# Fitting a minibinder to an AsnC/Lrp ligand-binding domain

The starting design is a 70-residue minibinder that lays its first helix and three strands against the target's sheet. The target is a transcription regulator AsnC/Lrp ligand binding domain-containing protein from Nitrososphaerota.

Target sequence: MIPIGFMFIECVEGSQDELLQRIKEIPGVAYAYKLDKTYNLVVKIESDSVEKFTLAIAQIRKSGNLLNTDTMVGFKS

Starting design: MSFLERFRRIRDRLLSSGPDDGGPRLEMTLEPAGDRYVFRLLVSADGRRLRDEFEAELASAPAAFRFRLR

The binder's helix covers target Phe8, Tyr39 and Met72 and forms salt bridges with target Glu10 and Asp70. Its strands cover target Ile4, Phe6, Tyr33 and Leu35. All structures and binding outcomes here are computational estimates, and none has been measured.

Each mutant is made from the running best and compared with it. Residues belong to the binder unless marked as the target's.

## Phe39→Tyr and Leu41→Ile

Problem: In the second strand, Phe39 rests on target Phe6 and Met72, and Leu41 on target Phe6. What do these two conservative swaps do?

Solution: The mutant is predicted to bind worse. It has no reliable pose to inspect. Burying a tyrosine hydroxyl in a greasy patch may be costly, but the swaps cannot be judged separately.

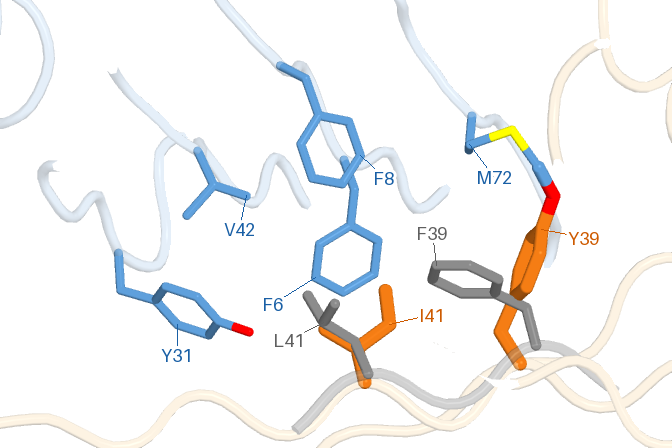
Phe39→Tyr and Leu41→Ile near target Phe6 and Met72, with old side chains gray, new ones orange and target residues blue. Dashes in these pictures mark polar contacts in a single prediction; some don't hold up in repeat predictions, and the text doesn't count them.

## Arg6→Trp

Problem: Arg6, in the first helix, forms a salt bridge with target Asp70, hydrogen-bonds to the backbone of target Thr71 and touches target Met72. How does tryptophan compare?

Solution: It comes out behind in the prediction, and its placement is uncertain. Tryptophan cannot supply the positive charge, and its rigid ring may fit poorly.

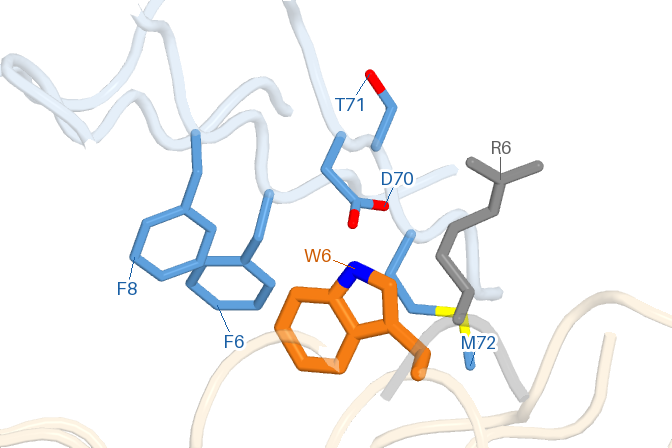
Arg6→Trp beside target Asp70, Thr71 and Met72.

## Ile10→Val

Problem: Ile10 points from the first helix into target Phe8, Tyr39, Asp70 and Met72. Does removing one methyl group matter?

Solution: The swap is predicted to be neutral and is not kept. Valine reaches the same residues, suggesting that the extra carbon adds little.

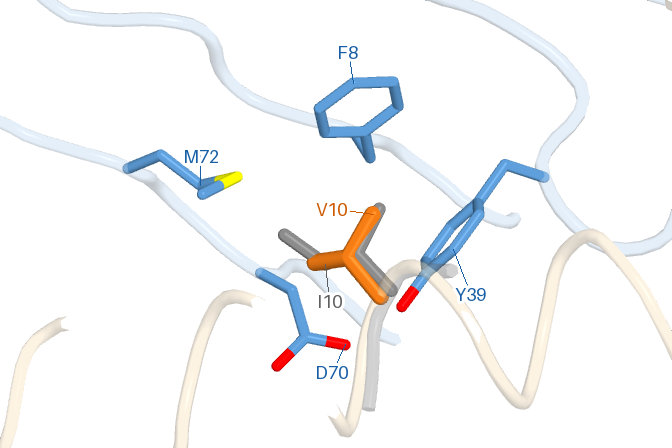
Ile10→Val among target Phe8, Tyr39, Asp70 and Met72.

## Arg9→Asn and Phe65→Ile

Problem: Arg9, in the first helix, pairs with target Asp70, while Phe65, in the second, has no lasting target contact. What happens when both change?

Solution: The prediction is about level, so the starting design stays. Asn9 loses the salt bridge and only grazes target Tyr39, which suggests that this bridge is dispensable.

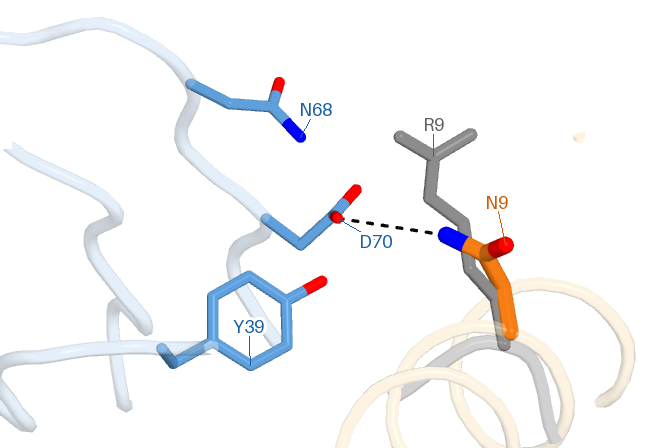
Arg9→Asn near target Tyr39 and Asp70.

## Arg13→Tyr and Ala56→Ile

Problem: Arg13, in the first helix, forms a salt bridge with target Glu10 and hydrogen bonds with target Thr38 and Tyr39. Ala56, in the third strand, brushes target Val73, Gly74 and Phe75. How do more hydrophobic replacements fare?

Solution: Together they are predicted to be deleterious. No dependable pose emerges. Losing arginine's polar network is a plausible cause, although Ile56 may contribute.

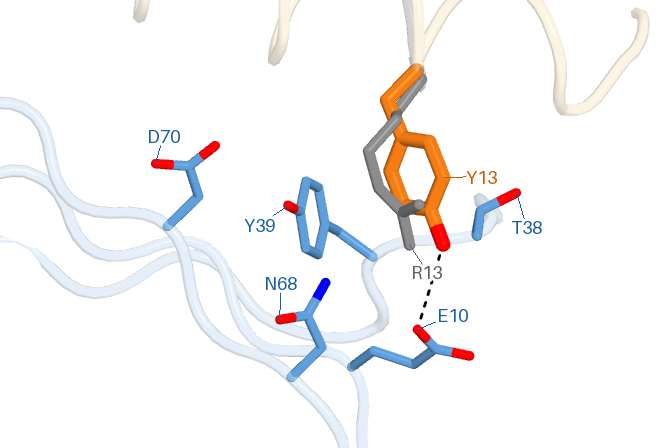
Arg13→Tyr beside target Glu10, Thr38 and Tyr39.

## Ile10→Arg, Leu41→Phe and Glu57→Phe

Problem: Ile10 sits among target Phe8, Tyr39, Asp70 and Met72. Leu41 meets target Phe6, and Glu57, in the third strand, skims target Phe75. What follows from enlarging all three?

Solution: This mutant comes out far behind in the prediction, with no clear docking arrangement. Although target Asp70 is close, arginine would probably bury its charge among hydrophobic side chains. Either phenylalanine could add crowding.

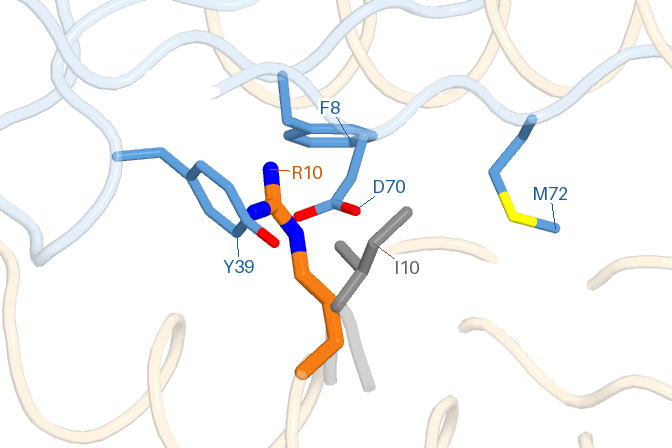
Ile10→Arg, overlaid on the earlier pose, near target Phe8, Asp70 and Met72.

## Ser16→Ala and Leu41→Ile

Problem: Ser16, ending the first helix, hydrogen-bonds to target Thr38, and Leu41 lies against target Phe6. What comes of removing the hydroxyl and moving the branch?

Solution: The mutant is predicted to bind better and becomes the running best. Ala16 scarcely reaches target Thr38, Ile41 still meets target Phe6, and Leu50 gains target Tyr31. Alanine favors helices and isoleucine favors strands, so either may steady the fold. This also casts suspicion on Phe39→Tyr in the first mutant.

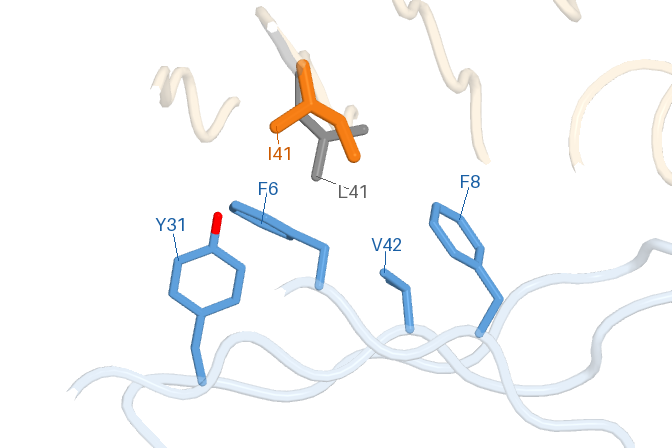
Leu41→Ile near target Phe6, Phe8 and Tyr31.

## Ile10→Phe and Arg36→Gln

Problem: Ile10 nestles against target Phe8, Tyr39 and Met72, while Arg36, in the second strand, leans on target Phe75. How do a ring and a shorter, neutral side chain serve?

Solution: Predicted binding is far worse, and the complex cannot be modelled with confidence. The ring may overfill a site where valine suffices, though Gln36 could share the blame.

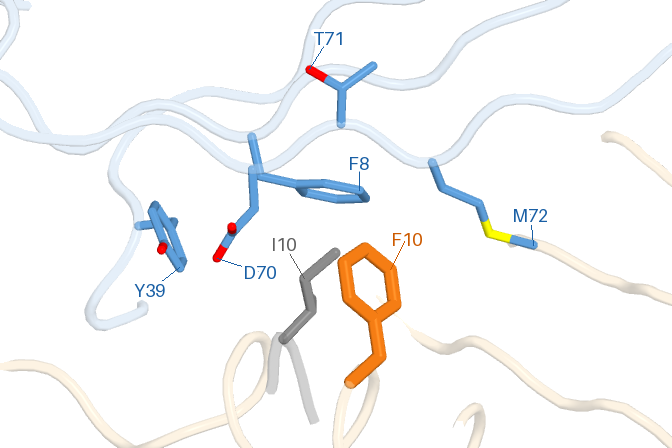
Ile10→Phe among target Phe8, Tyr39 and Met72.

## Arg9→Glu

Problem: Arg9 still pairs with target Asp70. What does reversing its charge do?

Solution: The swap is predicted to be deleterious. Glu9 makes no persistent contact, and Arg13 picks up a salt bridge to target Asp70. Since the mutant with neutral asparagine holds level, repulsion is a likelier cause than the missing bridge.

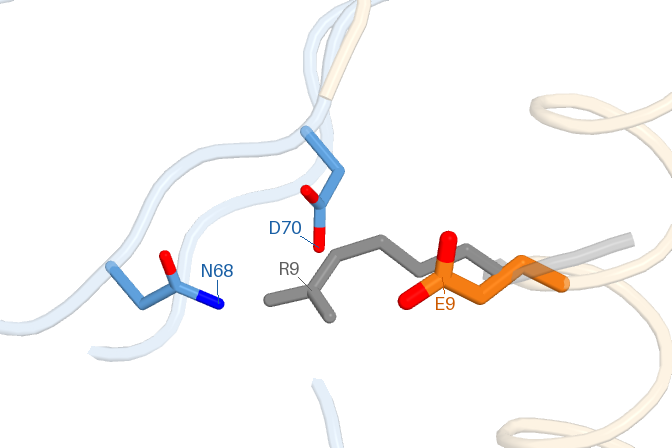
Arg9→Glu near target Asn68 and Asp70.

## Phe39→Tyr, Glu55→Ile and Arg70→Gln

Problem: Phe39 touches target Met72. Glu55, in the third strand, lies against target Phe75 and shares a backbone hydrogen bond with it. Terminal Arg70 has no regular target partner. Where does this combination land?

Solution: It lands far behind in the prediction, without a trustworthy pose. Both mutants carrying Phe39→Tyr lose ground, hinting that the hydroxyl is unwelcome, but neither isolates it.

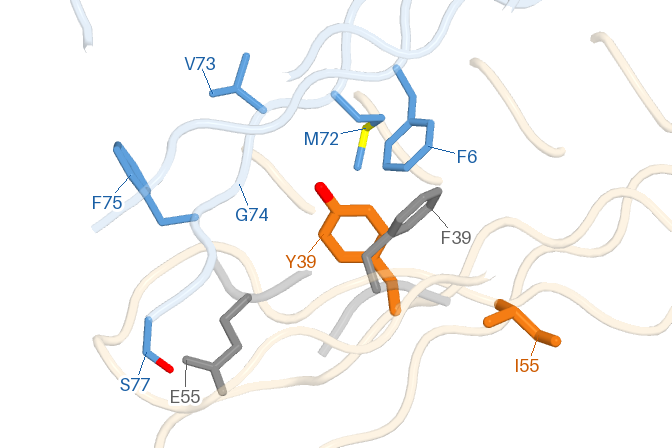
Phe39→Tyr and Glu55→Ile near target Phe6, Met72 and Phe75.

## Ile10→Tyr and Leu50→Trp

Problem: Ile10 faces the patch around target Phe8, and Leu50, in the third strand, contacts target Tyr31 and Tyr33. Do aromatic side chains suit these aromatic neighbors?

Solution: The pair is predicted to be strongly deleterious. Its position on the target is unresolved. Crowding at position 10 would fit the arginine and phenylalanine mutants too, although Trp50 adds bulk of its own.

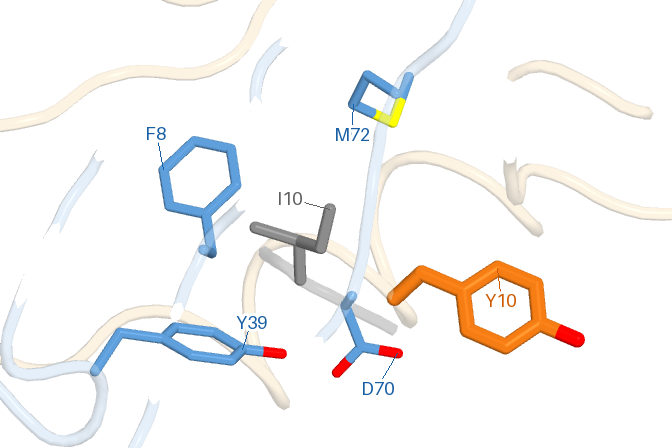
Ile10→Tyr, overlaid on the earlier pose, near target Phe8, Tyr39 and Met72.

## Phe67→Leu

Problem: Phe67, in the second helix, makes no sustained contact with the target. Does leucine make a difference there?

Solution: It comes out ahead in the prediction and is carried forward. Leu67 has no steady partner on the target either, so contacts do not explain the gain. The binder's internal packing may change.

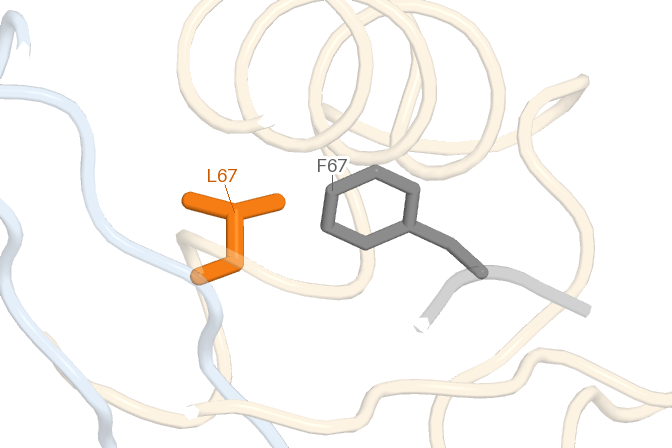
Phe67→Leu, with the old binder overlaid on the new pose and no target residue close enough to draw.

## Ile10→Val, Pro19→Ser and Arg70→Gln

Problem: Ile10 contacts target Phe8, Tyr39, Asp70 and Met72, whereas the loop residues Pro19 and Arg70 hold no steady target contacts. What do these swaps do together?

Solution: They are predicted to be beneficial, and all three enter the running best. Val10 keeps isoleucine's partners, Ser19 stays free, and the Gln70 backbone hydrogen-bonds to target Arg61. Phe65 now reaches target Val50, while Asp20 replaces Asp21 near target Asp36. Given valine's earlier neutral result, the gain may come from the loop swaps or the combination.

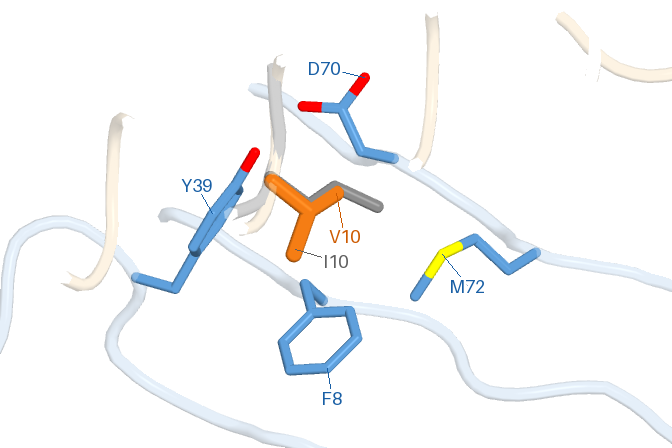
Ile10→Val against target Phe8, Tyr39, Asp70 and Met72.

## Arg6→Leu and Phe54→Thr

Problem: Arg6 engages target Asp70, Thr71 and Met72. Phe54, in the third strand, spans target Ile4, Phe6, Met72, Val73 and Gly74. What is the effect of shrinking both?

Solution: The mutant is predicted to bind far worse. Leu6 retains only target Met72, and Thr54 only target Ile4 and Phe6. Both the lost salt bridge and the reduced hydrophobic cover probably matter, in unknown proportions.

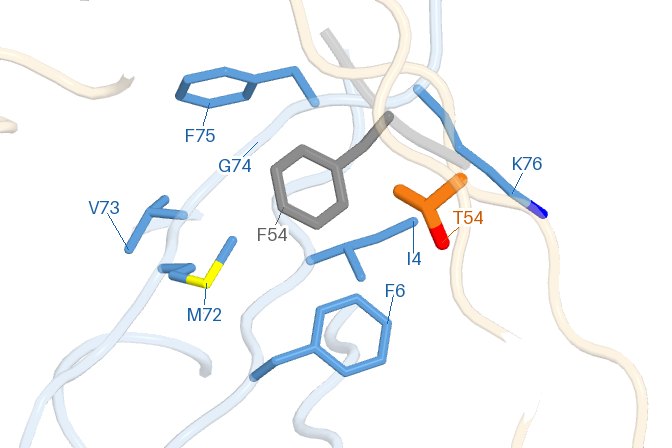
Phe54→Thr near target Ile4, Phe6 and Met72.

## Asp20→Ala

Problem: Asp20, in the loop after the first helix, sits near the like charge of target Asp36. What does neutralizing it do?

Solution: The swap comes out far behind in the prediction. Ala20 rests against target Asp36 and Phe3 gains target Val73, but Val43 loses target Tyr31 and Leu69 loses target Val73. The local contacts do not explain so large a drop. Aspartate may help shape the loop.

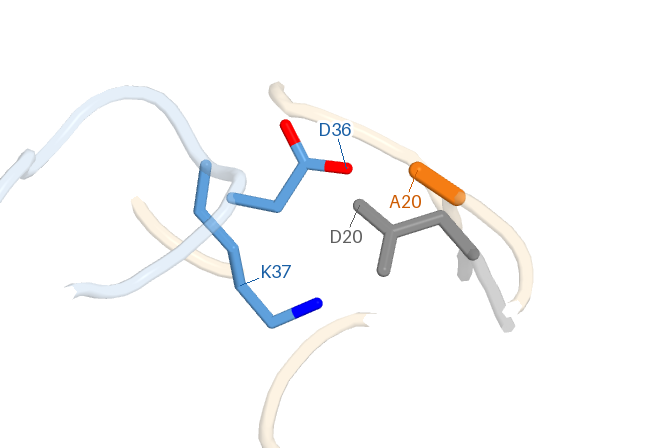
Asp20→Ala beside target Asp36 and Lys37.

## Leu26→Met, Phe54→Tyr and Glu55→Gln

Problem: Leu26, in the first strand, touches target Leu35. Phe54 covers the patch around target Ile4 and Phe6, and Glu55 pairs with target Phe75. How do three similar-sized replacements fare?

Solution: Binding is predicted to be much worse, and no convincing pose is found. Tyr54 may push a hydroxyl into a snug hydrophobic site, but the other swaps cannot be excluded.

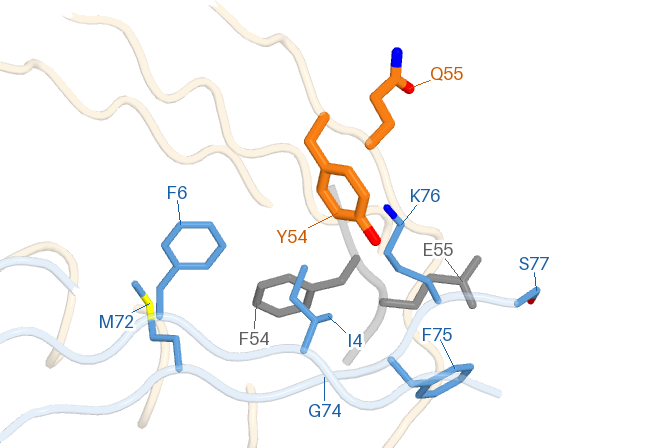
Phe54→Tyr and Glu55→Gln, overlaid on the earlier pose, near target Ile4, Phe6 and Phe75.

## Gly18→Arg, Pro24→Gln and Glu55→Met

Problem: In the loop, Gly18 grazes target Lys37 and Pro24 meets target Leu35. Glu55 runs alongside target Phe75. What happens when all three are replaced?

Solution: The set is predicted to be strongly deleterious. Gln24 adds hydrogen bonds to target Lys34, Asp36 and Lys37, Met55 keeps the backbone pairing, and Arg18 finds no stable partner. However, Val10, Val43 and Ala45 lose target Met72, Tyr31 and Tyr33, respectively. Replacing glycine and proline may reshape the loop at the expense of packing elsewhere.

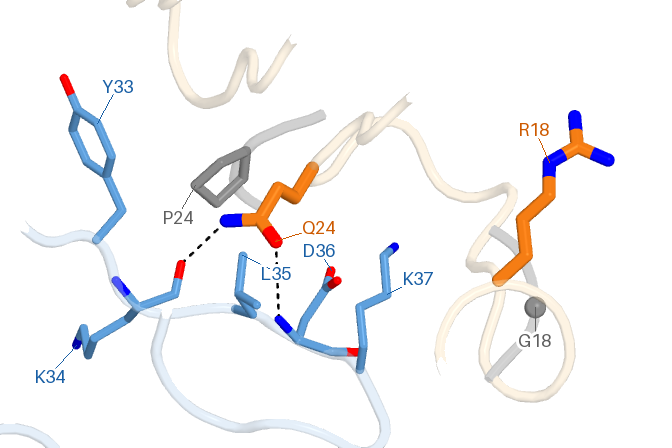
Gly18→Arg and Pro24→Gln near target Lys34, Leu35, Asp36 and Lys37.

## Ser17→Lys and Leu26→Val

Problem: Ser17, in the loop, touches target Lys37 and hydrogen-bonds to target Thr38. Leu26 lies on target Leu35. What results from lengthening one and shortening the other?

Solution: The mutant comes out ahead in the prediction, and both swaps are kept. Lys17 gives up serine's contacts, while Val26 reaches target Phe8 as well as Leu35. Leu14 shifts from target Lys37 to target Phe8, and contacts around target Tyr33 and Phe75 rearrange. Closer hydrophobic packing may outweigh the lost hydrogen bonds, though neither swap is tested alone.

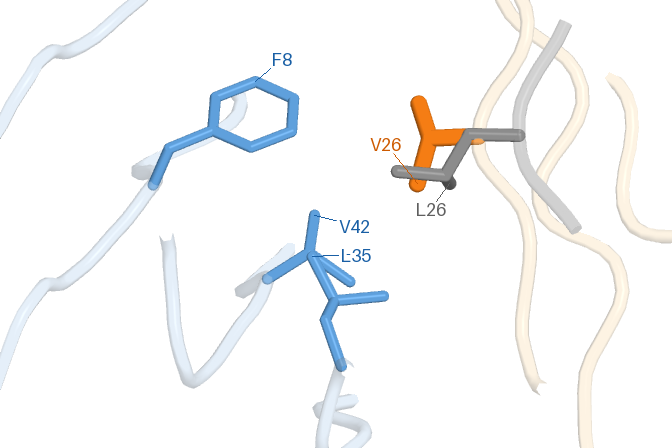
Leu26→Val near target Phe8, Leu35 and Val42.

## What this target wants from a binder

That last mutant is the overall best and is predicted to bind far better than the start. It carries Ile10→Val, Ser16→Ala, Ser17→Lys, Pro19→Ser, Leu26→Val, Leu41→Ile, Phe67→Leu and Arg70→Gln.

Final design: MSFLERFRRVRDRLLAKGSDDGGPRVEMTLEPAGDRYVFRILVSADGRRLRDEFEAELASAPAAFRLRLQ

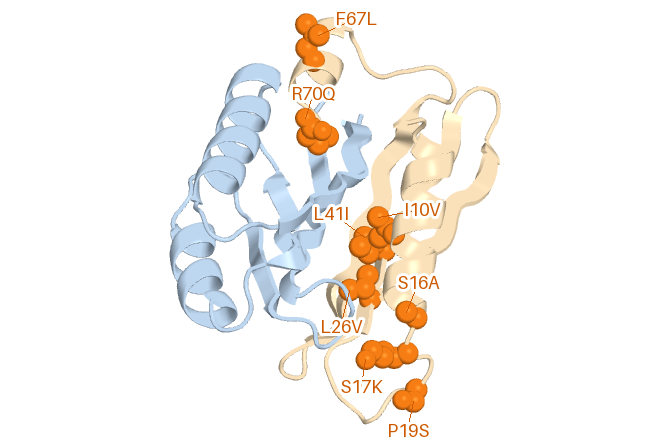
The final complex, with the target pale blue, the binder pale orange and side chains that differ from the start as orange spheres.

The predictions favor closely fitted hydrophobic cover over target Phe6, Phe8 and Met72. That means valine or isoleucine at binder position 10, aliphatic side chains at 14, 26 and 41, and phenylalanine at 39 and 54. Leu50 extends the cover to target Tyr31 and Tyr33, and Phe65 to target Val50, Phe53 and Phe75.

Around this core, they favor arginines at 6 and 13, facing target Asp70 and Glu10, and aspartate at 20. The salt bridge from Asp52 to target Lys44 and the backbone bond from Glu55 to target Phe75 persist, though neither is tested separately.

They disfavor a negative charge at 9, tryptophan at 6 and alanine at 20. Combined swaps also argue, less directly, against bulk at 10, tyrosine at 39 or 54, a small residue at 54, and replacing Glu55. Extra hydrogen bonds at the rim appear to be a poor trade when they cost packing on the target's sheet.